# Study guide: a nanobody against a bacterial cold shock protein

The target is probable cold shock protein A from Bacteria, one of a family of small proteins that bind single-stranded nucleic acids. The binder is a nanobody, a single antibody domain that reaches its target mainly through three loops, CDR1 to CDR3. Every structure and verdict here is a structure prediction model's opinion of the interface, not a laboratory measurement. Residues are numbered sequentially along each chain shown.

Target sequence: MAQGIVKWFNGEKGFGFIAPDDGTPDVFVHYSEISGSGFKSLDENQRVEFEVGQGQKGPQATNVRAV

Starting design: DVQLVESGGGLVQPGGSLRLSCAASESIIRFLVIAWYRQGPGEQRELVAVISTSGITWYADSVKGRFTISRDNAKNMVYLLMSNLRPEDTAVYYCNRGEKGPWGQGTQVTVSS

Predicted complex (target, then binder):
């Protein structure tokens, strides 16, 4: 389980990037991996915890939730 | 507050290429996720391409395979290389760190025979 800050998120396209606290490269997040009900989106500068998996274009965040 | 400045637009024939540039008054672009948007006549602004601080990219389907976003952190620049341009790519192009502005003046790209 990692933590980081949302650097950018586009609610219309449903994706964004998280900068991990440990300084490793940005991690892609798709809205479908955001925990919760209703609209799944993130705010810029929001702190999140997440797991890192491997996606087609590199690291991808899973099980993303606000903290 | 930092102003991003777009440049590199122009008039080009269909099938042509242009490279757009995104710069700032301060050397801060290397710390930002930068997105290129465009707005055609009478249209809403649409997201075209995004590059993360570590270089991960995303492209809208309408430009995938034709446009390339890149960054040069040593020069604090982000570029949009547009190839195989079509009339529907005609728009004012903007680079931005977020969705709501502040927006620069943009740079006009006109694709016309």
């Amino acid at each position: 389980m990692a933590q980081g800050i949302v650097k950018w998120f586009n609610g219309e396209k449903g994706f964004g990037f998280i900068a991990p606290d440990d300084g490793t490269p940005d991690v892609f997040v798709h809205y479908s991996e955001i925990s919760g009900s209703g609209f799944k989106s993130l705010d810029e500068n929001q702190r999140v915890e997440f797991e890192v998996g491997q996606g087609q274009k590199g690291p991808q965040a899973t099980n993303v939730r606000a903290v | 507050d930092v102003q991003l400045v777009e440049s590199g637009g122009g008039l080009v024939q269909p099938g042509g290429s242009l490279r757009l540039s995104c710069a700032a008054s301060e050397s801060i672009i290397r710390f930002l996720v930068i997105a290129w948007y465009r707005q055609g006549p009478g249209e809403q602004r649409e997201l075209v391409a995004v590059i993360s601080t570590s270089g991960i990219t995303w492209y809208a389907d309408s430009v995938k395979g034709r446009f390339t976003i890149s960054r040069d952190n040593a020069k604090n620049m982000v570029y949009l290389l547009m190839s195989n341009l079509r009339p529907e790519d005609t728009a004012v192009y903007y680079c931005n760190r977020g969705e709501k502005g502040p927006w620069g003046q943009g740079t006009q790209v006109t694709v016309s025979s």

In the starting model, the binder's Val33 (CDR1), Leu47 (framework) and Val50 (CDR2) rest against the target's Trp8. Ile56 and Trp58 (CDR2) cover the target's Phe17 and Phe15, and Trp58 also lies on Lys13. Ser52, Thr53 and Ser54 (CDR2) hydrogen-bond to the target's Asp26, while Glu99 (CDR3) hydrogen-bonds to its Asn10. Each candidate below changes the current lead, meaning the best design so far, and replaces it only if it is predicted to be better.

1. Q: The first candidate carries the mutation V33W. Val33, in CDR1, packs against the target's Lys7 and Trp8. What does a much larger aromatic side chain do here?
A: It is predicted to be strongly deleterious, and the lead is unchanged. The model cannot settle on a placement for Trp33, so there are no new contacts to read. Trp is far bulkier than Val, and probably does not fit in the same space.

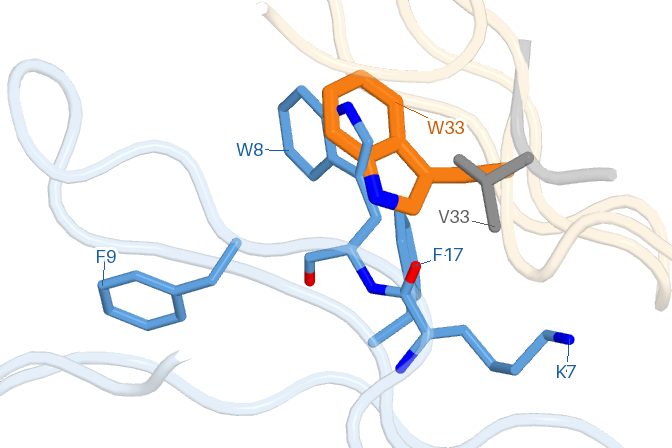
Close-up of V33W laid onto the earlier design's pose, with the old side chain in gray, the new one in orange, and the target's Lys7, Trp8, Phe9 and Phe17 in blue. Throughout, dashed lines are the polar contacts of just the one model drawn; the text counts only contacts that most of the models share.

2. Q: The next candidate is G98Y. Gly98, in CDR3, only grazes the target's Trp8. Is there something to gain from a large aromatic ring?
A: The mutation is predicted to impair binding severely, so Gly98 stays in the lead. No reliable position emerges for Tyr98. The likely problem is bulk, since glycine has no side chain and tyrosine has a large one.

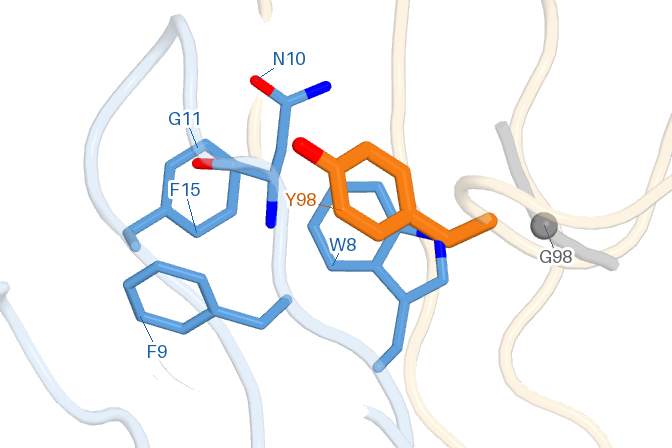
Close-up of G98Y laid onto the earlier design's pose, with the target's Trp8, Phe9, Asn10, Gly11 and Phe15.

3. Q: Now consider R97F, in CDR3. Arg97 makes only slight contact with the target's Trp8. Does swapping a positive charge for an aromatic ring matter?
A: The predicted effect is neutral, and the lead keeps Arg97. Phe97 lightly touches the target's Lys7, Trp8 and Glu44. Elsewhere, Val33 gains contact with Phe17 and Leu47 with Asn10, while Ser52 and Ser54 lose some of their hydrogen bonds to Asp26. Position 97 seems to sit at the edge of the interface, which may be why so large a change costs little.

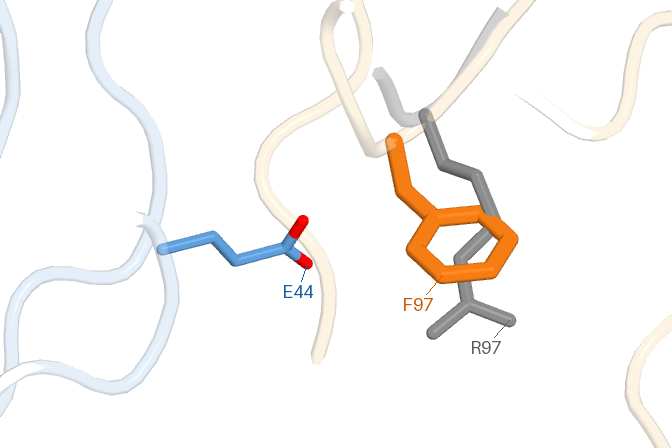
Close-up of R97F, with the target's Glu44.

4. Q: This candidate is W58S. Trp58, in CDR2, lies against the target's Lys13 and Phe15. Can a small polar residue take its place?
A: It is expected to hurt badly, and Trp58 remains in the lead. The model offers no dependable pose for Ser58. Serine is probably too small and too polar to replace the hydrophobic surface that Trp58 lays over Phe15.

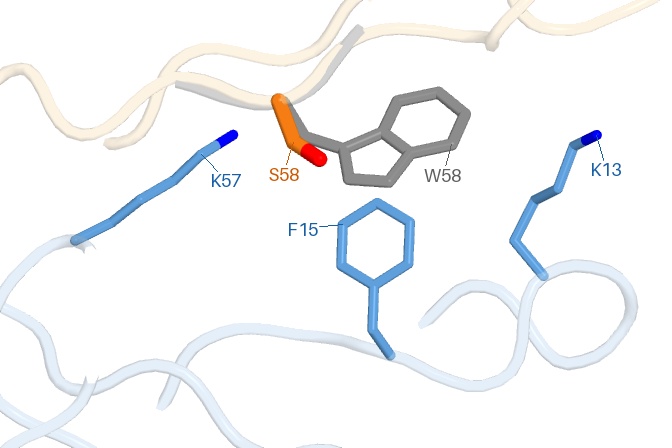
Close-up of W58S laid onto the earlier design's pose, with the target's Lys13, Phe15 and Lys57.

5. Q: The candidate is S54H, in CDR2. Ser54 packs on the target's Pro25 and Asp26 and forms several hydrogen bonds with Asp26. What happens when it becomes a larger, ring-bearing side chain?
A: The change is predicted to make no real difference, so the lead keeps Ser54. His54 still packs on Pro25 and hydrogen-bonds to the backbone of Asp26, but its other Asp26 contacts disappear, as do those of Ser52. Leu47 gains contact with Asn10. The retained contacts may be enough to hold the balance.

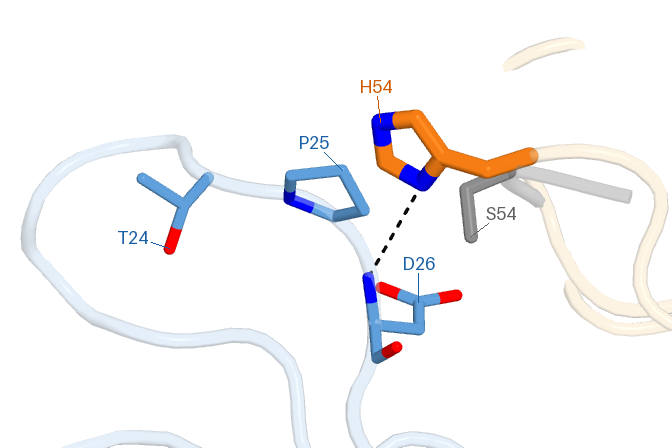
Close-up of S54H, with the target's Thr24, Pro25 and Asp26.

6. Q: Three mutations come together: A35L + T53A + R97K. Ala35 (CDR1) and Arg97 (CDR3) each brush the target's Trp8, while Thr53 (CDR2) hydrogen-bonds to Asp26 through both its backbone and its side chain. How does the set fare?
A: The modelled interaction gets weaker, and none of the three is kept. No trustworthy pose is available for any of them. Alanine has no hydroxyl, so Ala53 cannot replace the side-chain hydrogen bond to Asp26. That may contribute, but the trial does not separate the three effects.

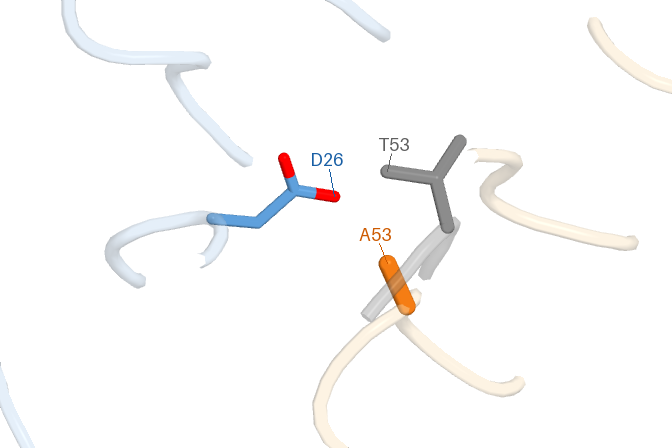
Close-up of T53A, with the target's Asp26.

7. Q: The candidate is S52A + S54W + T57S, all in CDR2. Ser52 packs on the target's Phe17 and Asp26 and hydrogen-bonds to Asp26. Ser54 touches Pro25 and Asp26 with several hydrogen bonds to the latter, and Thr57 has no steady contact. What is the combined effect?
A: Binding is predicted to suffer greatly, and the lead stands. The placement of all three new residues is uncertain. The bulk of Trp54 is one plausible burden, though the blame cannot be assigned to a single mutation.

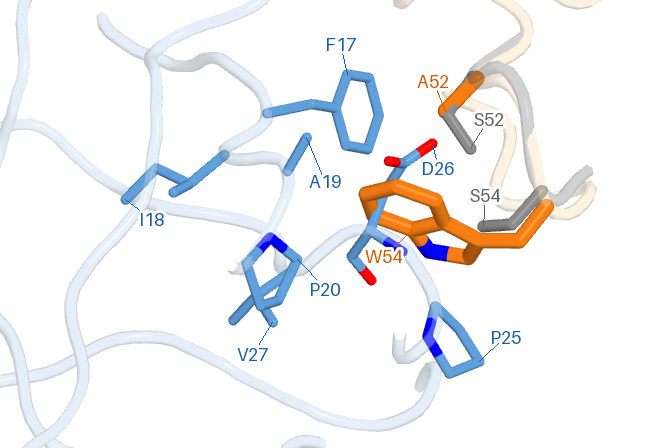
Close-up of S54W and S52A laid onto the earlier design's pose, with the target's Phe17, Ile18, Ala19, Pro20, Pro25, Asp26 and Val27.

8. Q: Next is V33P + I56V + K100R. Val33 (CDR1) packs on the target's Lys7 and Trp8, Ile56 (CDR2) packs on Phe17, and Lys100 (CDR3) has no steady contact. Does this mix help?
A: No. The candidate is predicted to be strongly deleterious, and all three original residues stay. The model gives no clear position for the replacements. I56V and K100R are mild swaps by size and charge, so rigid Pro33 is a reasonable suspect, but not a proven one.

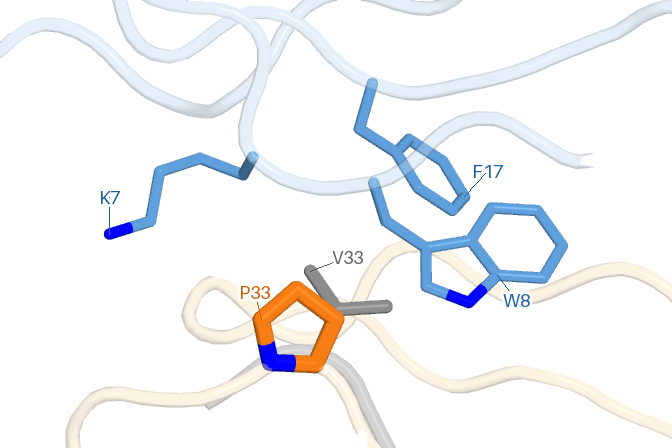
Close-up of V33P, with the target's Lys7, Trp8 and Phe17.

9. Q: The candidate is G98S, in CDR3. Gly98 barely meets the target's Trp8. What might a small polar side chain do?
A: It is predicted to be beneficial, so Ser98 is carried forward in a new lead. Ser98 hydrogen-bonds to the target's Glu44. Val33 now also packs on Phe17 and Tyr37 hydrogen-bonds to Trp8, while Ser54 no longer packs on Asp26. Serine probably works because it adds a polar group with little bulk.

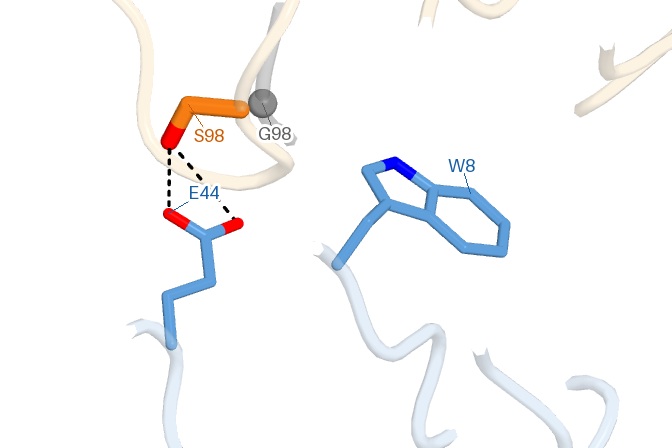
Close-up of G98S, with the target's Trp8 and Glu44.

10. Q: This candidate is I56D. Ile56, in CDR2, packs on the target's Phe17. Can an acidic side chain serve there?
A: The prediction is a large loss, and Ile56 stays. The model finds no firm placement for Asp56. A negative charge is likely a poor partner for the hydrophobic ring of Phe17.

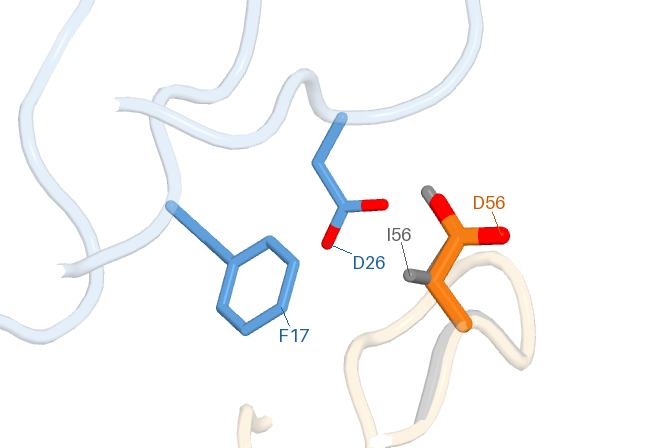
Close-up of I56D laid onto the earlier design's pose, with the target's Phe17 and Asp26.

11. Q: Consider F31N + S52G + S54R. Phe31 (CDR1) hydrogen-bonds to the target's Lys7 through its backbone. Ser52 packs on Phe17 and hydrogen-bonds to Asp26, and Ser54 packs on Pro25 and hydrogen-bonds to Asp26. What does the trio do?
A: It is predicted to impair binding heavily, and the lead is unchanged. Asn31 keeps the backbone hydrogen bond, Gly52 only skims Phe17 and Asp26, and Arg54 keeps Pro25 but loses Asp26. Glycine's missing side chain may explain the weaker contact at 52, although the three effects remain entangled.

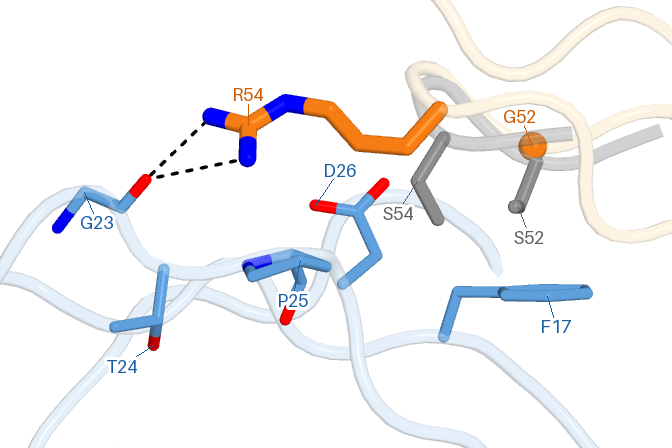
Close-up of S54R and S52G, with the target's Phe17, Gly23, Thr24, Pro25 and Asp26.

12. Q: The candidate is F31Q + S54G + E99D. Phe31 contributes a backbone hydrogen bond to the target's Lys7, and Ser54 packs on Pro25 and hydrogen-bonds to Asp26. Glu99 (CDR3) packs on Trp8 and Asn10, hydrogen-bonds to Asn10, and reaches Glu44 through its backbone. Where does this lead?
A: The set is predicted to improve binding, so Gln31, Gly54 and Asp99 all join Ser98 in the new lead. Gln31 and Asp99 reproduce the contacts of the residues they replace, while Gly54 has no steady contact at all. These contacts do not explain the gain, nor show which mutation brings it.

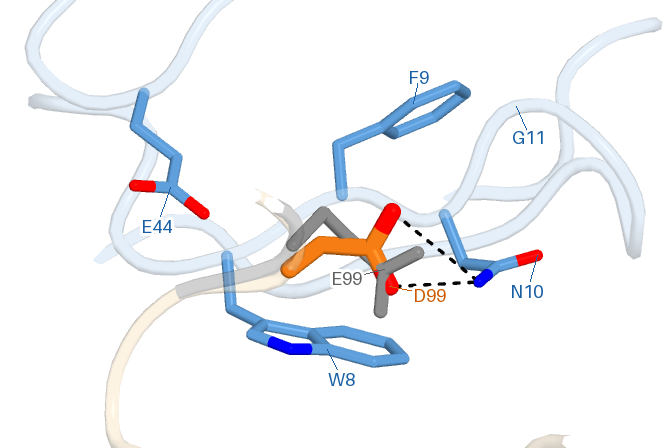
Close-up of E99D, with the target's Trp8, Phe9, Asn10, Gly11 and Glu44.

13. Q: Now S52N + T53V + W58F, all in CDR2. Ser52 packs on the target's Phe17, Thr53 packs on and hydrogen-bonds to Asp26, and Trp58 covers Lys13 and Phe15. Is this set tolerated?
A: It is expected to hurt a great deal, and the lead holds. Asn52 still meets Phe17, Val53 keeps Asp26 through packing and a backbone hydrogen bond, and Phe58 keeps Phe15 but not Lys13. Ile56 also loses Phe17, and Asp99 loses Trp8. Valine's lack of a hydroxyl may matter at 53, but the loss belongs to the set.

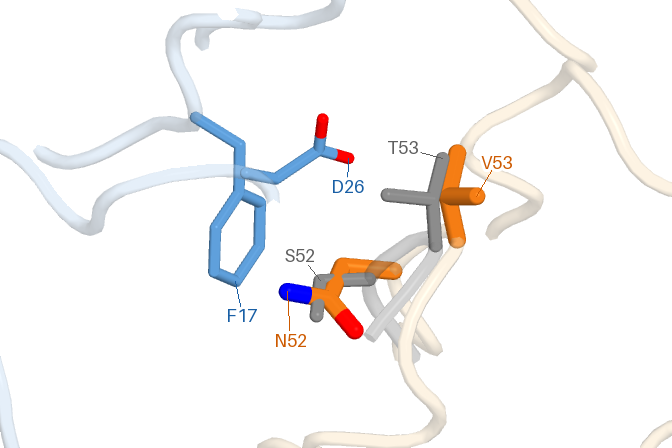
Close-up of S52N and T53V, with the target's Phe17 and Asp26.

14. Q: The candidate is W58I. Trp58 packs on the target's Lys13 and Phe15. Can a branched aliphatic side chain stand in for the aromatic one?
A: By prediction the two are about equal, so the lead retains Trp58. Ile58 packs on Phe15 and Phe28 but leaves Lys13, and Leu47 loses Asn10. Isoleucine is still hydrophobic and sizeable, which probably lets it keep Phe15 covered.

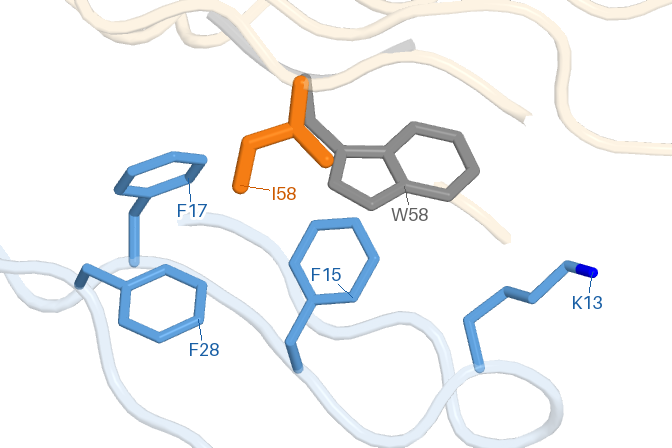
Close-up of W58I, with the target's Lys13, Phe15, Phe17 and Phe28.

15. Q: Next is Q31Y + S98G + G101A. Gln31 makes a backbone hydrogen bond to the target's Lys7, Ser98 hydrogen-bonds to Glu44, and Gly101 (CDR3) has no steady contact. What follows?
A: The modelled interaction gets much weaker, and the lead is kept. Tyr31 merely brushes Lys7, Gly98 only grazes Trp8, and Ala101 still touches nothing steadily. Tyr37 and Asp99 both lose Trp8, and Asp99 also loses Glu44. Gly98 has no side chain to bond with Glu44, a likely part of a shared loss.

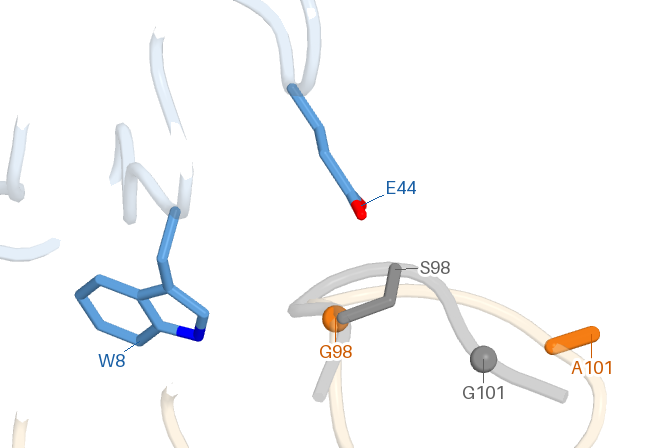
Close-up of S98G and G101A, with the target's Trp8 and Glu44.

16. Q: This candidate is G54R + R97L + D99T. Gly54 has no steady contact, and Arg97 lightly touches the target's Lys7, Trp8 and Glu44. Asp99 packs on Trp8 and Asn10, hydrogen-bonds to Asn10, and reaches Glu44 through its backbone. What is the net result?
A: It is predicted to be strongly deleterious, and nothing is carried forward. Yet Arg54 gains a salt bridge with Asp26 and packs on Ala19, Gly23, Thr24 and Pro25. Leu97 stays marginal, and Thr99 keeps its packing but loses its hydrogen bonds. Val33 trades Phe17 for Lys7, Ser52 gains Asp26, and Ala35 and Tyr37 lose Trp8. The new contacts at 54 evidently do not offset whatever the set costs.

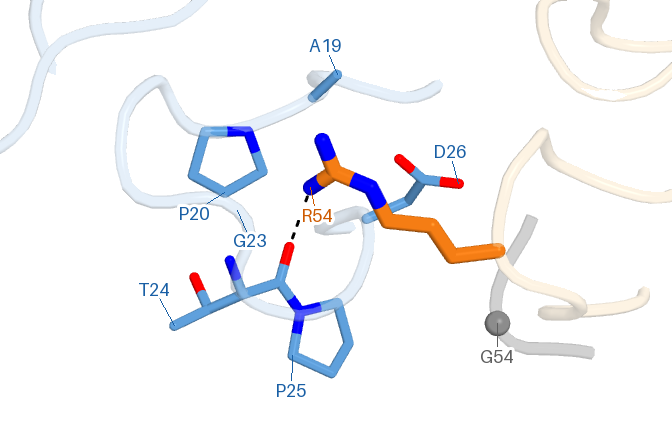
Close-up of G54R, with the target's Ala19, Pro20, Gly23, Thr24, Pro25 and Asp26.

17. Q: The candidate is Q31Y + S98G + D99E. Gln31 hydrogen-bonds to the target's Lys7 by its backbone, Ser98 to Glu44 and Asp99 to Asn10, with Asp99 also packing on Trp8 and Asn10 and meeting Glu44 through its backbone. How does the combination compare?
A: The prediction is a steep drop, so the lead does not change. Tyr31 keeps its backbone hydrogen bond, but Gly98 only skims Trp8 and Glu44. Glu99 keeps Asn10 while losing Trp8 and Glu44. Losing serine's polar side chain may again contribute, though no single mutation is isolated.

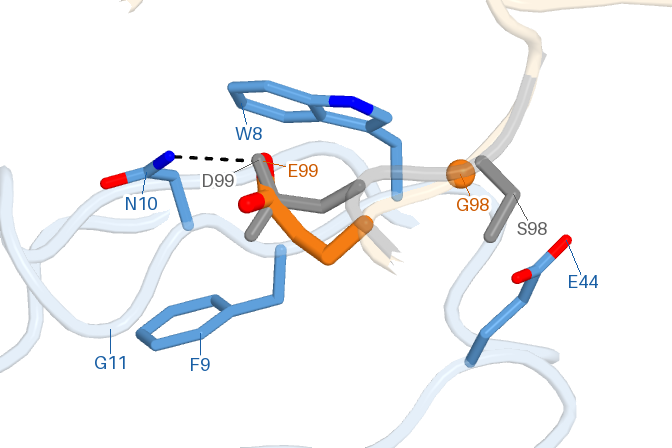
Close-up of D99E and S98G, with the target's Trp8, Phe9, Asn10, Gly11 and Glu44.

18. Q: Here the mutation is V50Y. Val50, in CDR2, packs on the target's Trp8 and Phe15. Would a tyrosine make more of these aromatic neighbors?
A: It is predicted to be highly deleterious, and Val50 remains. The model does not place Tyr50 with any certainty. The likely obstacle is size, as Tyr is much larger than Val.

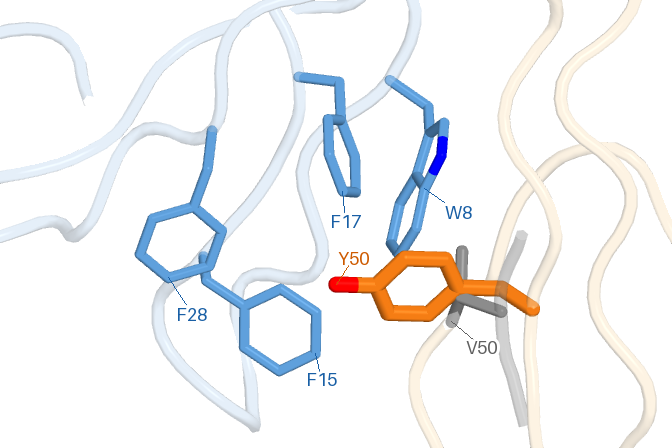
Close-up of V50Y, with the target's Trp8, Phe15, Phe17 and Phe28.

19. Q: Consider V50A + I56L + D99E. Val50 packs on the target's Trp8 and Phe15, and Ile56 on Phe17. Asp99 packs on Trp8 and Asn10, hydrogen-bonds to Asn10, and meets Glu44 through its backbone. Does this set advance the design?
A: It is expected to hurt severely, and the lead stands. Ala50 keeps Trp8 but loses Phe15, while Leu56 holds Phe17 and adds Asp26 and Val27. Glu99 keeps only Asn10. Val33 gains Lys7, Ser52 gains Asp26, and Thr53 stops packing on Asp26. Alanine's smaller side chain probably explains the lost Phe15 contact, but not necessarily the whole result.

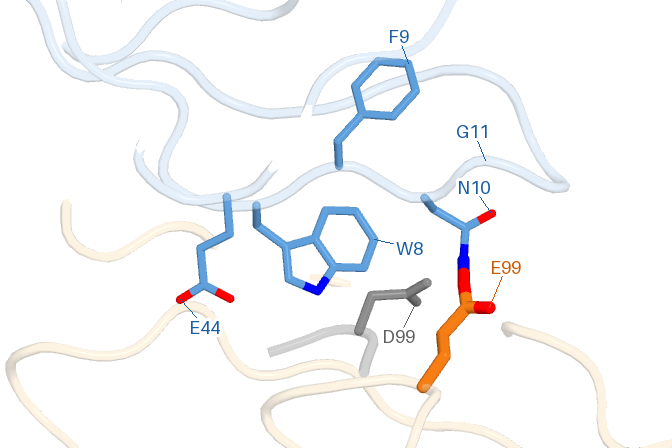
Close-up of D99E, with the target's Trp8, Phe9, Asn10, Gly11 and Glu44.

The best design overall is the lead set by candidate 12. It differs from the start by F31Q + S54G + G98S + E99D, and it is predicted to be far better than the starting design.

Final design: DVQLVESGGGLVQPGGSLRLSCAASESIIRQLVIAWYRQGPGEQRELVAVISTGGITWYADSVKGRFTISRDNAKNMVYLLMSNLRPEDTAVYYCNRSDKGPWGQGTQVTVSS

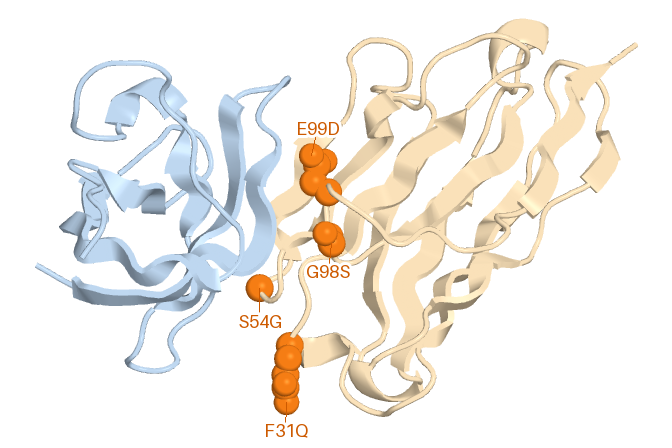
The whole final complex, with the target in pale blue, the binder in pale orange, and the side chains that differ from the start shown as orange spheres.

What does this target want from a binder? The predictions favor a snug hydrophobic surface over its Trp8, Phe15 and Phe17. Val33 and Val50 suit that role: Trp33 and Tyr50 each fail alone, while Pro33 and Ala50 appear only in losing sets. At 56, the predictions favor Ile over charged Asp; Val and Leu remain unresolved because they were tried only in losing company. Position 58 needs a sizeable hydrophobic side chain, with Trp and Ile about equal and Ser a poor choice. Phe58 was never tested alone.

In CDR3, the predictions favor small, polar Ser98, which bonds with the target's Glu44, over Gly and especially over bulky Tyr. Asp99 belongs to the best design and contacts Trp8, Asn10 and Glu44, but its own value is not isolated. Position 97 tolerates Phe, so it looks less demanding.

Near the target's Asp26, keeping Thr53 and Ser52 is the cautious choice, since every set that changes them loses, though other mutations were always present. Position 54 shows that more contacts need not mean a better prediction: His is neutral, Gly sits in the best design without steady contact, and Arg loses in both its sets despite a salt bridge in one. At 31, Gln is in the best design, while Asn and Tyr appear only in losing sets. The main things to avoid are oversized side chains at 33, 50 and 98, a charge at 56, and a small polar residue at 58.